A tryptophan on a helix of the bacterial chaperone modulatory protein CbpM is the landmark of the site considered here. A phenylalanine sits beside it, with methionines and acidic residues nearby, so the target offers both nonpolar surface and negative charge. The binder is an antibody Fv.

Target sequence: MLTIEDCIAMSDLTEEEVEAIAEHEHLPMMAALEMGWFLVQTPEGEERVRIMIADDIAAAEAREDYARAARLKRTLRRYVEAHNHIQQ

Starting design: VH: EVQLVQSGAEVKKPGSSVKVSCKASGGRANIKAISWVRQAPGQGLEWMGGIISIRDTTNYAQKFQGRVTITADESTSTAYMELSSLRSEDTAVYYCARLPPFVFIDSGGLASWGQGTLVTVSS VL: NFMLTQPHSVSESPGKTVTISCTRSSGSIGDNPVYWYQQRPGSAPTTVIYRNNQRPSGVPDRFSGSIDSSSNSASLTISGLKTEDEADYYCQSGDDSLNAGVFGGGTKLTVL

The two are predicted to dock like this:
Amino acid sequence: MLTIEDCIAMSDLTEEEVEAIAEHEHLPMMAALEMGWFLVQTPEGEERVRIMIADDIAAAEAREDYARAARLKRTLRRYVEAHNHIQQ
Amino acid sequence: EVQLVQSGAEVKKPGSSVKVSCKASGGRANIKAISWVRQAPGQGLEWMGGIISIRDTTNYAQKFQGRVTITADESTSTAYMELSSLRSEDTAVYYCARLPPFVFIDSGGLASWGQGTLVTVSS
Amino acid sequence: NFMLTQPHSVSESPGKTVTISCTRSSGSIGDNPVYWYQQRPGSAPTTVIYRNNQRPSGVPDRFSGSIDSSSNSASLTISGLKTEDEADYYCQSGDDSLNAGVFGGGTKLTVL
């Protein structure tokens, strides 16, 4: 049986990216991983995930959780760098 | 998007070997869990074996044990399937496919398929 | 070892519903996850159902999967049939003791 660490390692997502999806969708981590993995298999889904992370940033700023917003901004930067579809 | 791109078609003589490659590209491309499935002309899908690199686990279908070798090179994000002692019955399209990160390995469940590689074995 | 048996072919009209069965010869169908693959002519397979009844993102909700323990079978149901659904469909499941995948023989769906 795979651990959640193994599942993330097999995925196209980092733990921080999965956490951002889980936050946006109000899902447990494994469910967020499942959703995110299928999404990033297409350009449309990759864009959807980018939007989720951006929405999380806006929500964190709105509640004045600037530490979380800073972490999410770093997560978004790394996500965009890994998934070049958005810049092409 | 992560895509699996396989090497081109091959024509082989009986008794030789073939090595098909399967490269993951795009996104955070990886081949950490890959299965190989073949399909003879007009026939169904047949599981050959698979590799889960993060656990150093390789499994082969009994039918192919001793003739198939599945490997992965993580530095190039490329998996390989080598089939030796080829016979005319090995003429088929060979597919690689990734296991989703959330499947139980014992099921062999697959998603994200390569385009297929035709291997023709003829004299 | 076990086999998964599917009908050789099924056909139905556009807009209607079809069900493709997948019967396990030994062991319980409910003990191992069932996957369903669609293969259009000349193309690689794609996954339309995972873990019995789950749809990958992007697969239409008119595709559904189910398990029937009393007949020891799984089913793929496609409602609102469209001509692009014409394809071969394969089920797959494993065995806890073998750690190997077994495919059904495949079903050719014709949409008339």

The structures and binding outcomes that follow all come from computation, and none has been measured. Numbering runs sequentially along each chain and follows no antibody convention.

In the starting design, the target's tryptophan, W37, is covered by the heavy-chain CDR-H3 loop, whose P101 also touches target C7, M10, S11 and L33. Light-chain Y50 and R51 engage target E34, and light-chain Y50, P56 and S57 rest against target F38. Each step makes one or more substitutions in the incumbent, the best design so far, and is judged against it.

Step 1 makes the heavy-chain substitution P100V, and predicted affinity is essentially unchanged. The proline, in CDR-H3, lies against target W37. The branched valine keeps that contact and also reaches target F38. Meanwhile heavy-chain F102 loses its contact with F38, and light-chain Y50 loses its hydrogen bond to target E34. The gain and the losses may simply cancel. The starting design remains the incumbent.

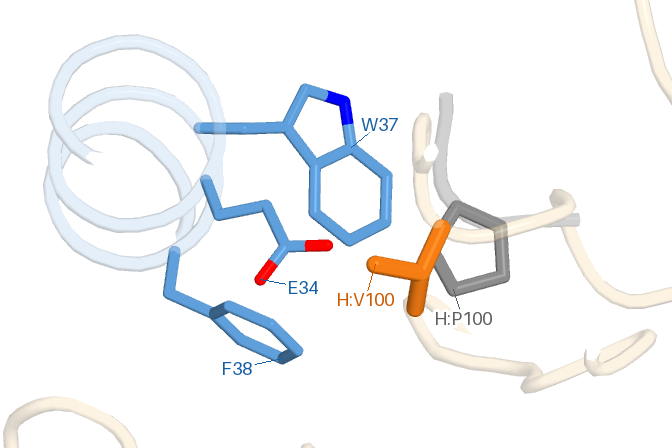
Heavy-chain P100V, with the old side chain in gray, the new one in orange and target E34, W37 and F38 in blue. Throughout, dashed lines are the polar contacts of just the one model drawn; only those that persist from model to model count as bonds in the text.

Step 2 tries heavy-chain F102G, which is disfavored by the calculation. The phenylalanine ring in CDR-H3 leans on target E34 and F38, whereas the glycine variant cannot be placed reliably on the target. Glycine removes the ring's surface and loosens the backbone, and either could be costly in the loop as it stands. The substitution is set aside.

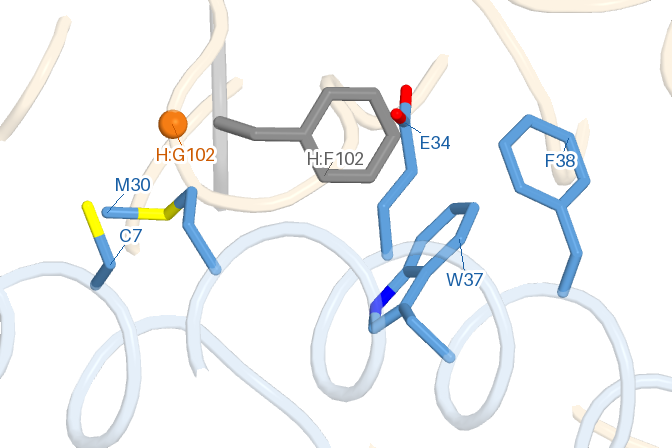
Heavy-chain F102G, shown with target C7, M30, E34, W37 and F38.

Step 3 pairs heavy-chain R28Y with light-chain S57R, and predicted binding is much weaker. In the incumbent, heavy-chain R28 of CDR-H1 forms a salt bridge with target E17 and touches target D12, T14 and A82, while light-chain S57 of CDR-L2 meets target F38. Tyrosine cannot replace the positive charge, and arginine needs far more room than serine. Either might matter, but the variant has no dependable pose from which to judge. Neither is kept.

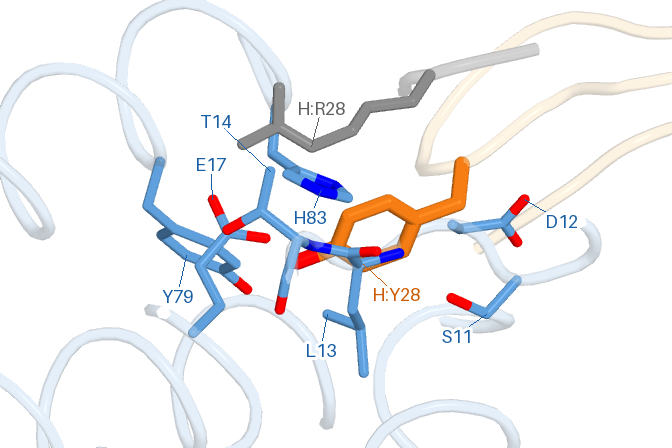
Heavy-chain R28Y laid onto the incumbent's pose, with target S11, D12, L13, T14, E17, Y79 and H83.

In step 4, heavy-chain K32V and A33I come together with light-chain S57I. Predicted affinity decreases sharply. Beforehand, heavy-chain K32 in CDR-H1 lies along target A9 and M10, its neighbor A33 just grazes M10, and light-chain S57 contacts target F38. All the replacements are beta-branched and nonpolar, so crowding is conceivable, but the model settles on no clear binding arrangement. The incumbent stands.

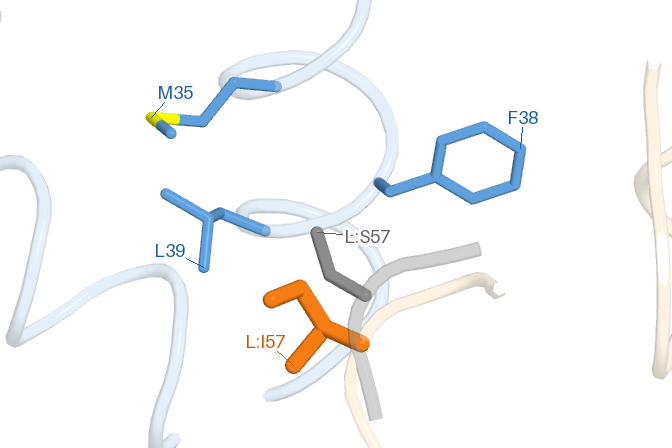
Light-chain S57I laid onto the incumbent's pose, with target M35, F38 and L39.

Step 5 introduces heavy-chain D106P, and the variant is inferior by the score. Neither residue at this CDR-H3 position holds a consistent contact with the target, so the changes appear elsewhere. Heavy-chain R28 and K32 gain hydrogen bonds to the backbone of target D12 and A9, respectively, and heavy-chain P100 reaches target F38. However, heavy-chain V2 leaves target D12, heavy-chain R28 leaves target T14, and heavy-chain N30 loses its hydrogen bond to the backbone of target S11. Proline restricts the backbone and may act through loop shape, though these mixed changes do not clearly explain the result. The aspartate stays.

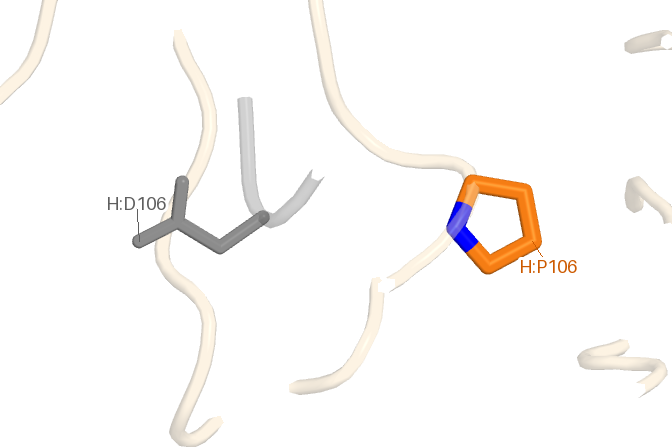
Heavy-chain D106P, with the old binder laid onto the new pose and no target residue near enough to draw.

Step 6 combines heavy-chain N30S, A33M and P101S, a set strongly disfavored by the calculation. In the incumbent, heavy-chain N30 hydrogen-bonds to the backbone of target S11, heavy-chain A33 sits at the edge of target M10, and heavy-chain P101 nestles among target C7, M10, S11, L33 and W37. The variant's pose is too uncertain to read. A polar serine seems a poor match for the proline's largely nonpolar surroundings, but its effect cannot be separated from the others. All are discarded.

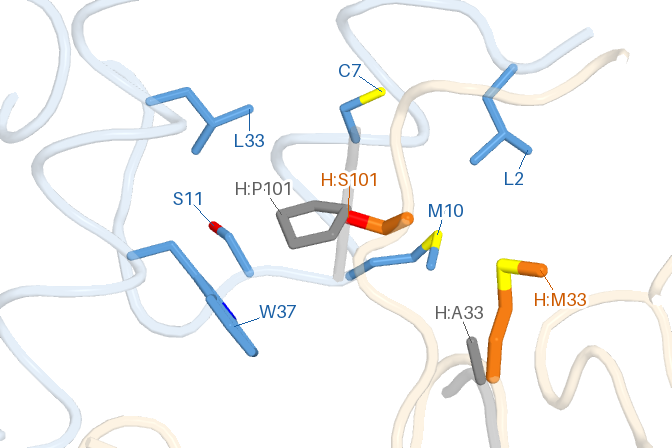
Heavy-chain P101S and A33M laid onto the incumbent's pose, with target L2, C7, M10, S11, L33 and W37.

With heavy-chain L110F in step 7, predicted binding is weaker. This CDR-H3 leucine has no persistent contact with the target, and the phenylalanine variant yields no trustworthy pose, so contacts offer no explanation. The larger ring might disturb the antibody's own packing. The leucine is retained.

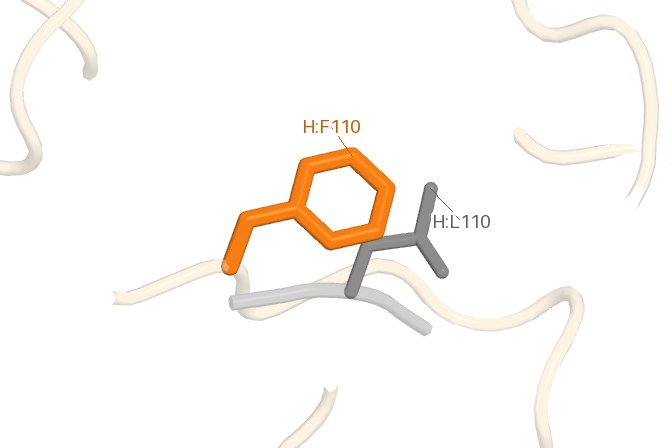
Heavy-chain L110F, with no target residue near enough to draw.

Step 8 makes heavy-chain N30M, I54N and P101F, and predicted affinity decreases greatly. Methionine lacks the amide of heavy-chain N30, the hydrogen-bond partner of target S11. Asparagine puts a polar group where heavy-chain I54, in CDR-H2, meets target D6 and M10. Phenylalanine may be too large for the proline's niche beside target W37. These remain inferences, because the variant cannot be positioned with confidence. The incumbent is unchanged.

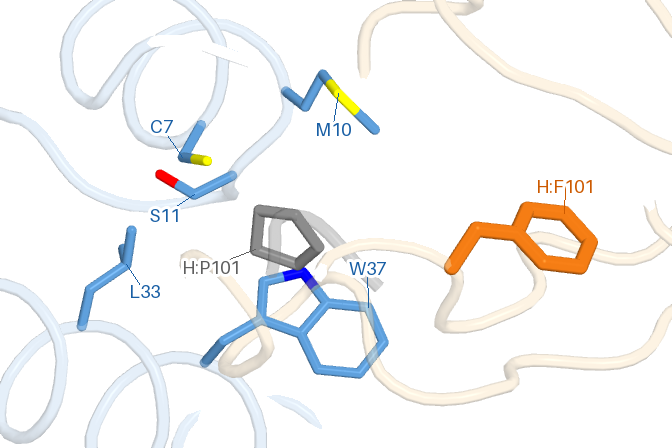
Heavy-chain P101F laid onto the incumbent's pose, with target C7, M10, S11, L33 and W37.

Step 9 combines heavy-chain L99A, P100V and F102G, and predicted binding is stronger. In CDR-H3, A99 now brushes target W37, where the leucine had no lasting contact. Heavy-chain V100 spans target E34, W37 and F38, while heavy-chain G102 gives up the ring's contacts and lies lightly against target L2, C7 and M30. The pose shifts as well. Heavy-chain I52 reaches target L2 and light-chain Y35 hydrogen-bonds to target E34, while heavy-chain E1, V2 and R28 lose contacts with target E46, D12 and T14, respectively.

Recall that P100V alone is neutral and F102G alone is disfavored. L99A has not been tested alone, so the credit belongs to the combination, which perhaps lets a slimmer loop settle differently on the helix. This variant becomes the incumbent.

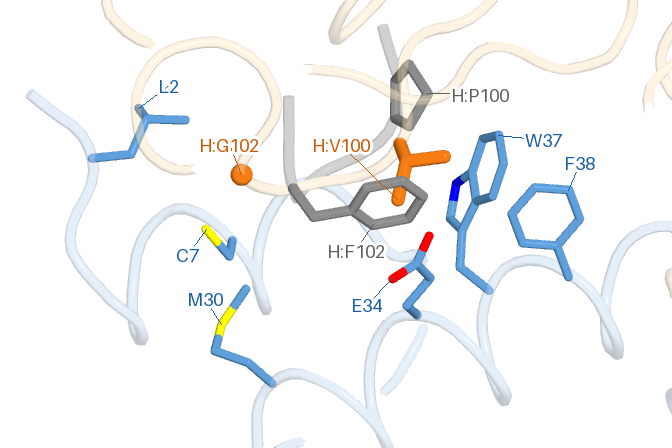
Heavy-chain F102G and P100V, shown with target L2, C7, M30, E34, W37 and F38.

Step 10 makes heavy-chain V103A and G108S, and the calculation favors the pair. Neither original CDR-H3 residue keeps in contact with the target. Afterward the alanine just skims target L2, and the serine still has no regular partner there. So small a contact change does little to explain the gain, which may come from the loop's conformational preferences. Both substitutions are carried forward.

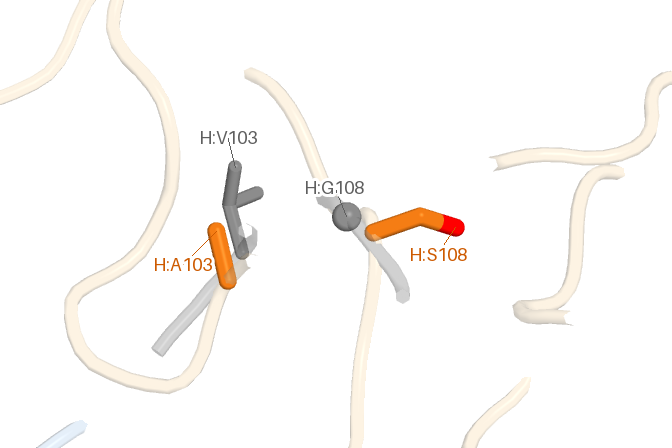
Heavy-chain V103A and G108S, with no target residue near enough to draw.

In step 11, heavy-chain K32A decreases predicted affinity. The lysine by now donates a hydrogen bond to the backbone of target A9 and lays its side chain against target M10. Alanine loses the bond and scarcely reaches M10, suggesting that both the length and the polar tip of lysine are useful. The incumbent keeps its lysine.

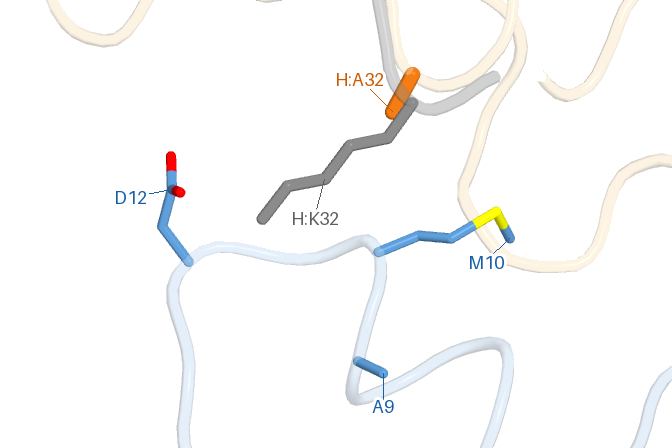
Heavy-chain K32A, shown with target A9, M10 and D12.

Step 12 joins heavy-chain I54M to light-chain Y50M and S57G, and the result is far inferior by the score. Light-chain Y50, a framework residue, covers target E34, M35 and F38, whereas methionine retains only F38. Light-chain S57G removes a hydrogen bond and packing with target T42. Heavy-chain position 54 merely trades faint contacts with target D6 and A9 for faint ones with A9 and M10. The light-chain losses look the likelier cause, although no substitution is isolated. None is adopted.

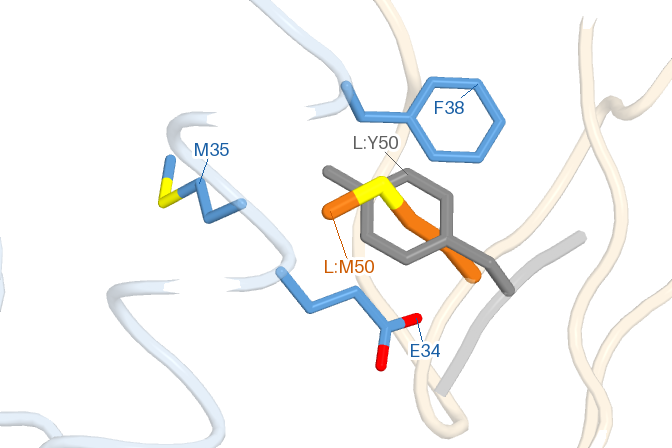
Light-chain Y50M, shown with target E34, M35 and F38.

Step 13 tests light-chain Q54G, and predicted binding stays about the same. The CDR-L2 glutamine only grazes target M35. Glycine gives that up, while light-chain T47 picks up a contact with target F38. The glutamine appears to contribute little, and the incumbent stays as it is.

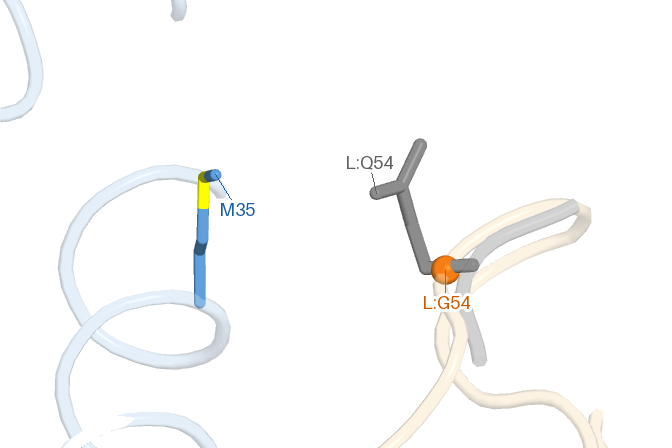
Light-chain Q54G, shown with target M35.

Step 14 makes light-chain Y50E, and predicted affinity decreases steeply. Glutamate still touches target E34 and F38, but it loses the tyrosine's contact with target M35 and brings a negative charge close to that of E34. Repulsion and the loss of aromatic surface probably both contribute. Because this substitution is made alone, it shows that the position itself matters to the prediction. The tyrosine stays.

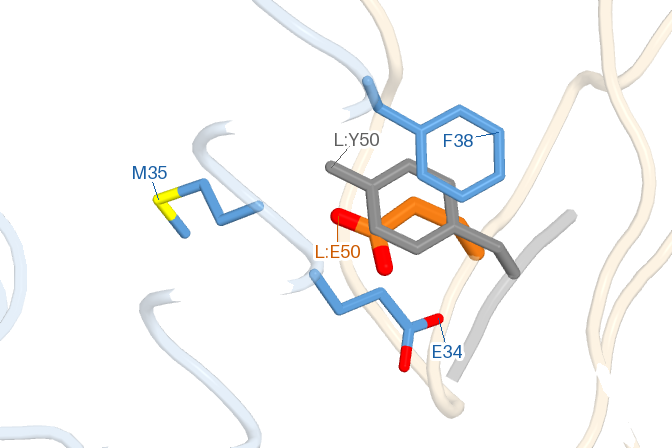
Light-chain Y50E, shown with target E34, M35 and F38.

Step 15 pairs heavy-chain D106N with light-chain Y50K, and predicted binding is much weaker. Lysine might be expected to pair with target E34, yet it contacts only target F38. The asparagine loses the aspartate's slight touch on target M30. Elsewhere, heavy-chain K32, I54 and P101 gain contacts, while heavy-chain I105 and light-chain P56 and S57 lose some. The heavy-chain substitution clouds attribution, but the methionine, glutamate and lysine variants all lack the broad ring of light-chain Y50, which suggests that shape matters here beyond charge. The pair is dropped.

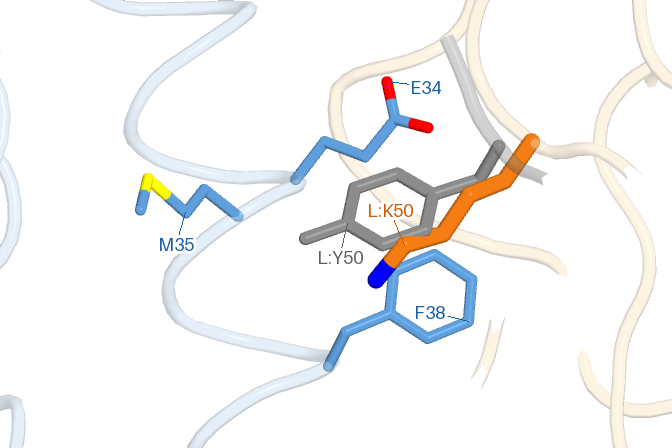
Light-chain Y50K, shown with target E34, M35 and F38.

Step 16 introduces heavy-chain D106P into the current incumbent, and predicted affinity increases. Where the aspartate hardly reaches target M30, proline sets its nonpolar ring against target L2. Heavy-chain K32 gains a hydrogen bond to the backbone of target S11, heavy-chain A33 meets target M10, and heavy-chain R98 forms a salt bridge with target D12. In exchange, heavy-chain I105 leaves target L2 and C7, and light-chain S57 loses its hydrogen bond to target T42. The same substitution is disfavored in step 5, so the intervening changes to CDR-H3 presumably put this position where a proline is useful. The variant becomes the incumbent.

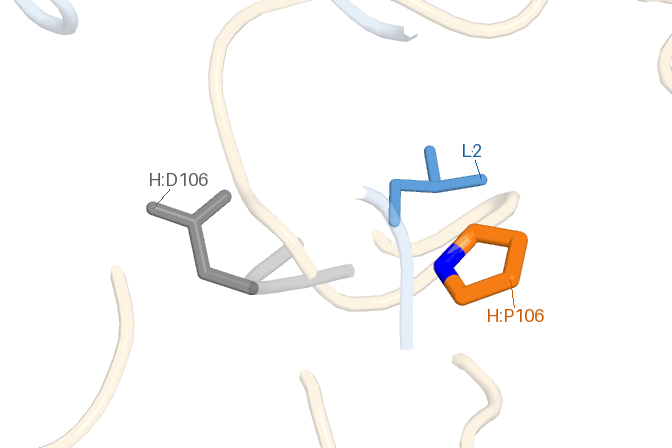
Heavy-chain D106P beside target L2, with the old binder laid onto the new pose.

Step 17 combines heavy-chain N30S and V100F with light-chain N99D, and the calculation strongly disfavors it. Serine loses the hydrogen bond from heavy-chain N30 to target D12, and the aspartate in CDR-L3 loses a marginal contact with target M1. Phenylalanine touches target E34, W37 and F38 just as valine does, so its bulk brings no new partner. Light-chain R51 gains target M30, but the contacts that heavy-chain K32, A33 and R98 acquire in step 16 disappear. The ring may wedge the surfaces apart, though the lost hydrogen bond could matter as much. The incumbent holds.

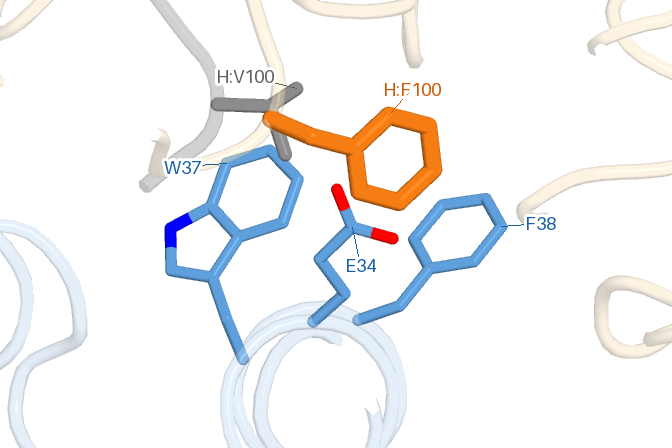
Heavy-chain V100F, shown with target E34, W37 and F38.

The best design overall is the one from step 16, carrying heavy-chain L99A, P100V, F102G, V103A, D106P and G108S, all in CDR-H3. Its predicted binding is far stronger than that of the starting design, and its interface is modelled with confidence.

Final design: VH: EVQLVQSGAEVKKPGSSVKVSCKASGGRANIKAISWVRQAPGQGLEWMGGIISIRDTTNYAQKFQGRVTITADESTSTAYMELSSLRSEDTAVYYCARAVPGAFIPSSGLASWGQGTLVTVSS VL: NFMLTQPHSVSESPGKTVTISCTRSSGSIGDNPVYWYQQRPGSAPTTVIYRNNQRPSGVPDRFSGSIDSSSNSASLTISGLKTEDEADYYCQSGDDSLNAGVFGGGTKLTVL

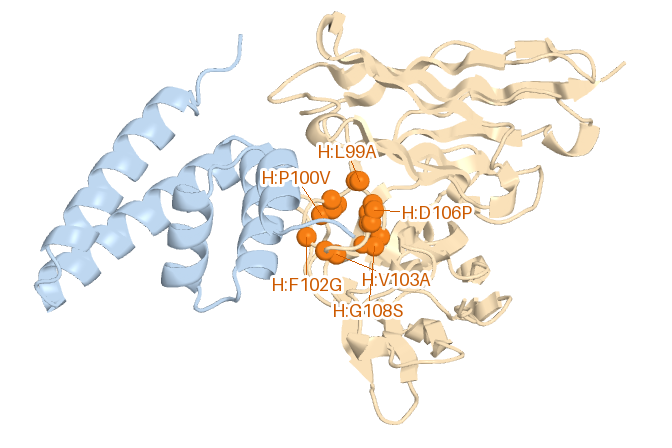
The whole final complex, with the target in pale blue, the binder in pale orange and the side chains that differ from the start as orange spheres.

For this target, the predictions favor compact nonpolar side chains against W37 and its neighbors, with valine at heavy-chain 100 and proline at 101. They favor small residues at heavy-chain 99, 102 and 103 and, in that setting, proline at 106. In the resulting loop, heavy-chain F104 lies across target L2, T3, I4, C7 and M30 and makes a backbone hydrogen bond with L2.

Around this core, the favored design meets the target's acidic residues with basic and polar partners: heavy-chain N30, K32 and R98 at target D12, heavy-chain R55 at target D6, and light-chain Y35 and R51 at target E34. It also keeps the aromatic light-chain Y50 over target E34, M35 and F38.

The predictions argue against cutting heavy-chain K32 down to alanine, placing an acid at light-chain 50, or enlarging heavy-chain L110 to phenylalanine. Less certainly, since these changes come only in combinations, they discourage replacing heavy-chain N30 or P101, putting a large ring at heavy-chain 100, or using methionine or lysine at light-chain 50. Heavy-chain G102 and P106 are favored only alongside other CDR-H3 changes, so the loop is best judged as a whole.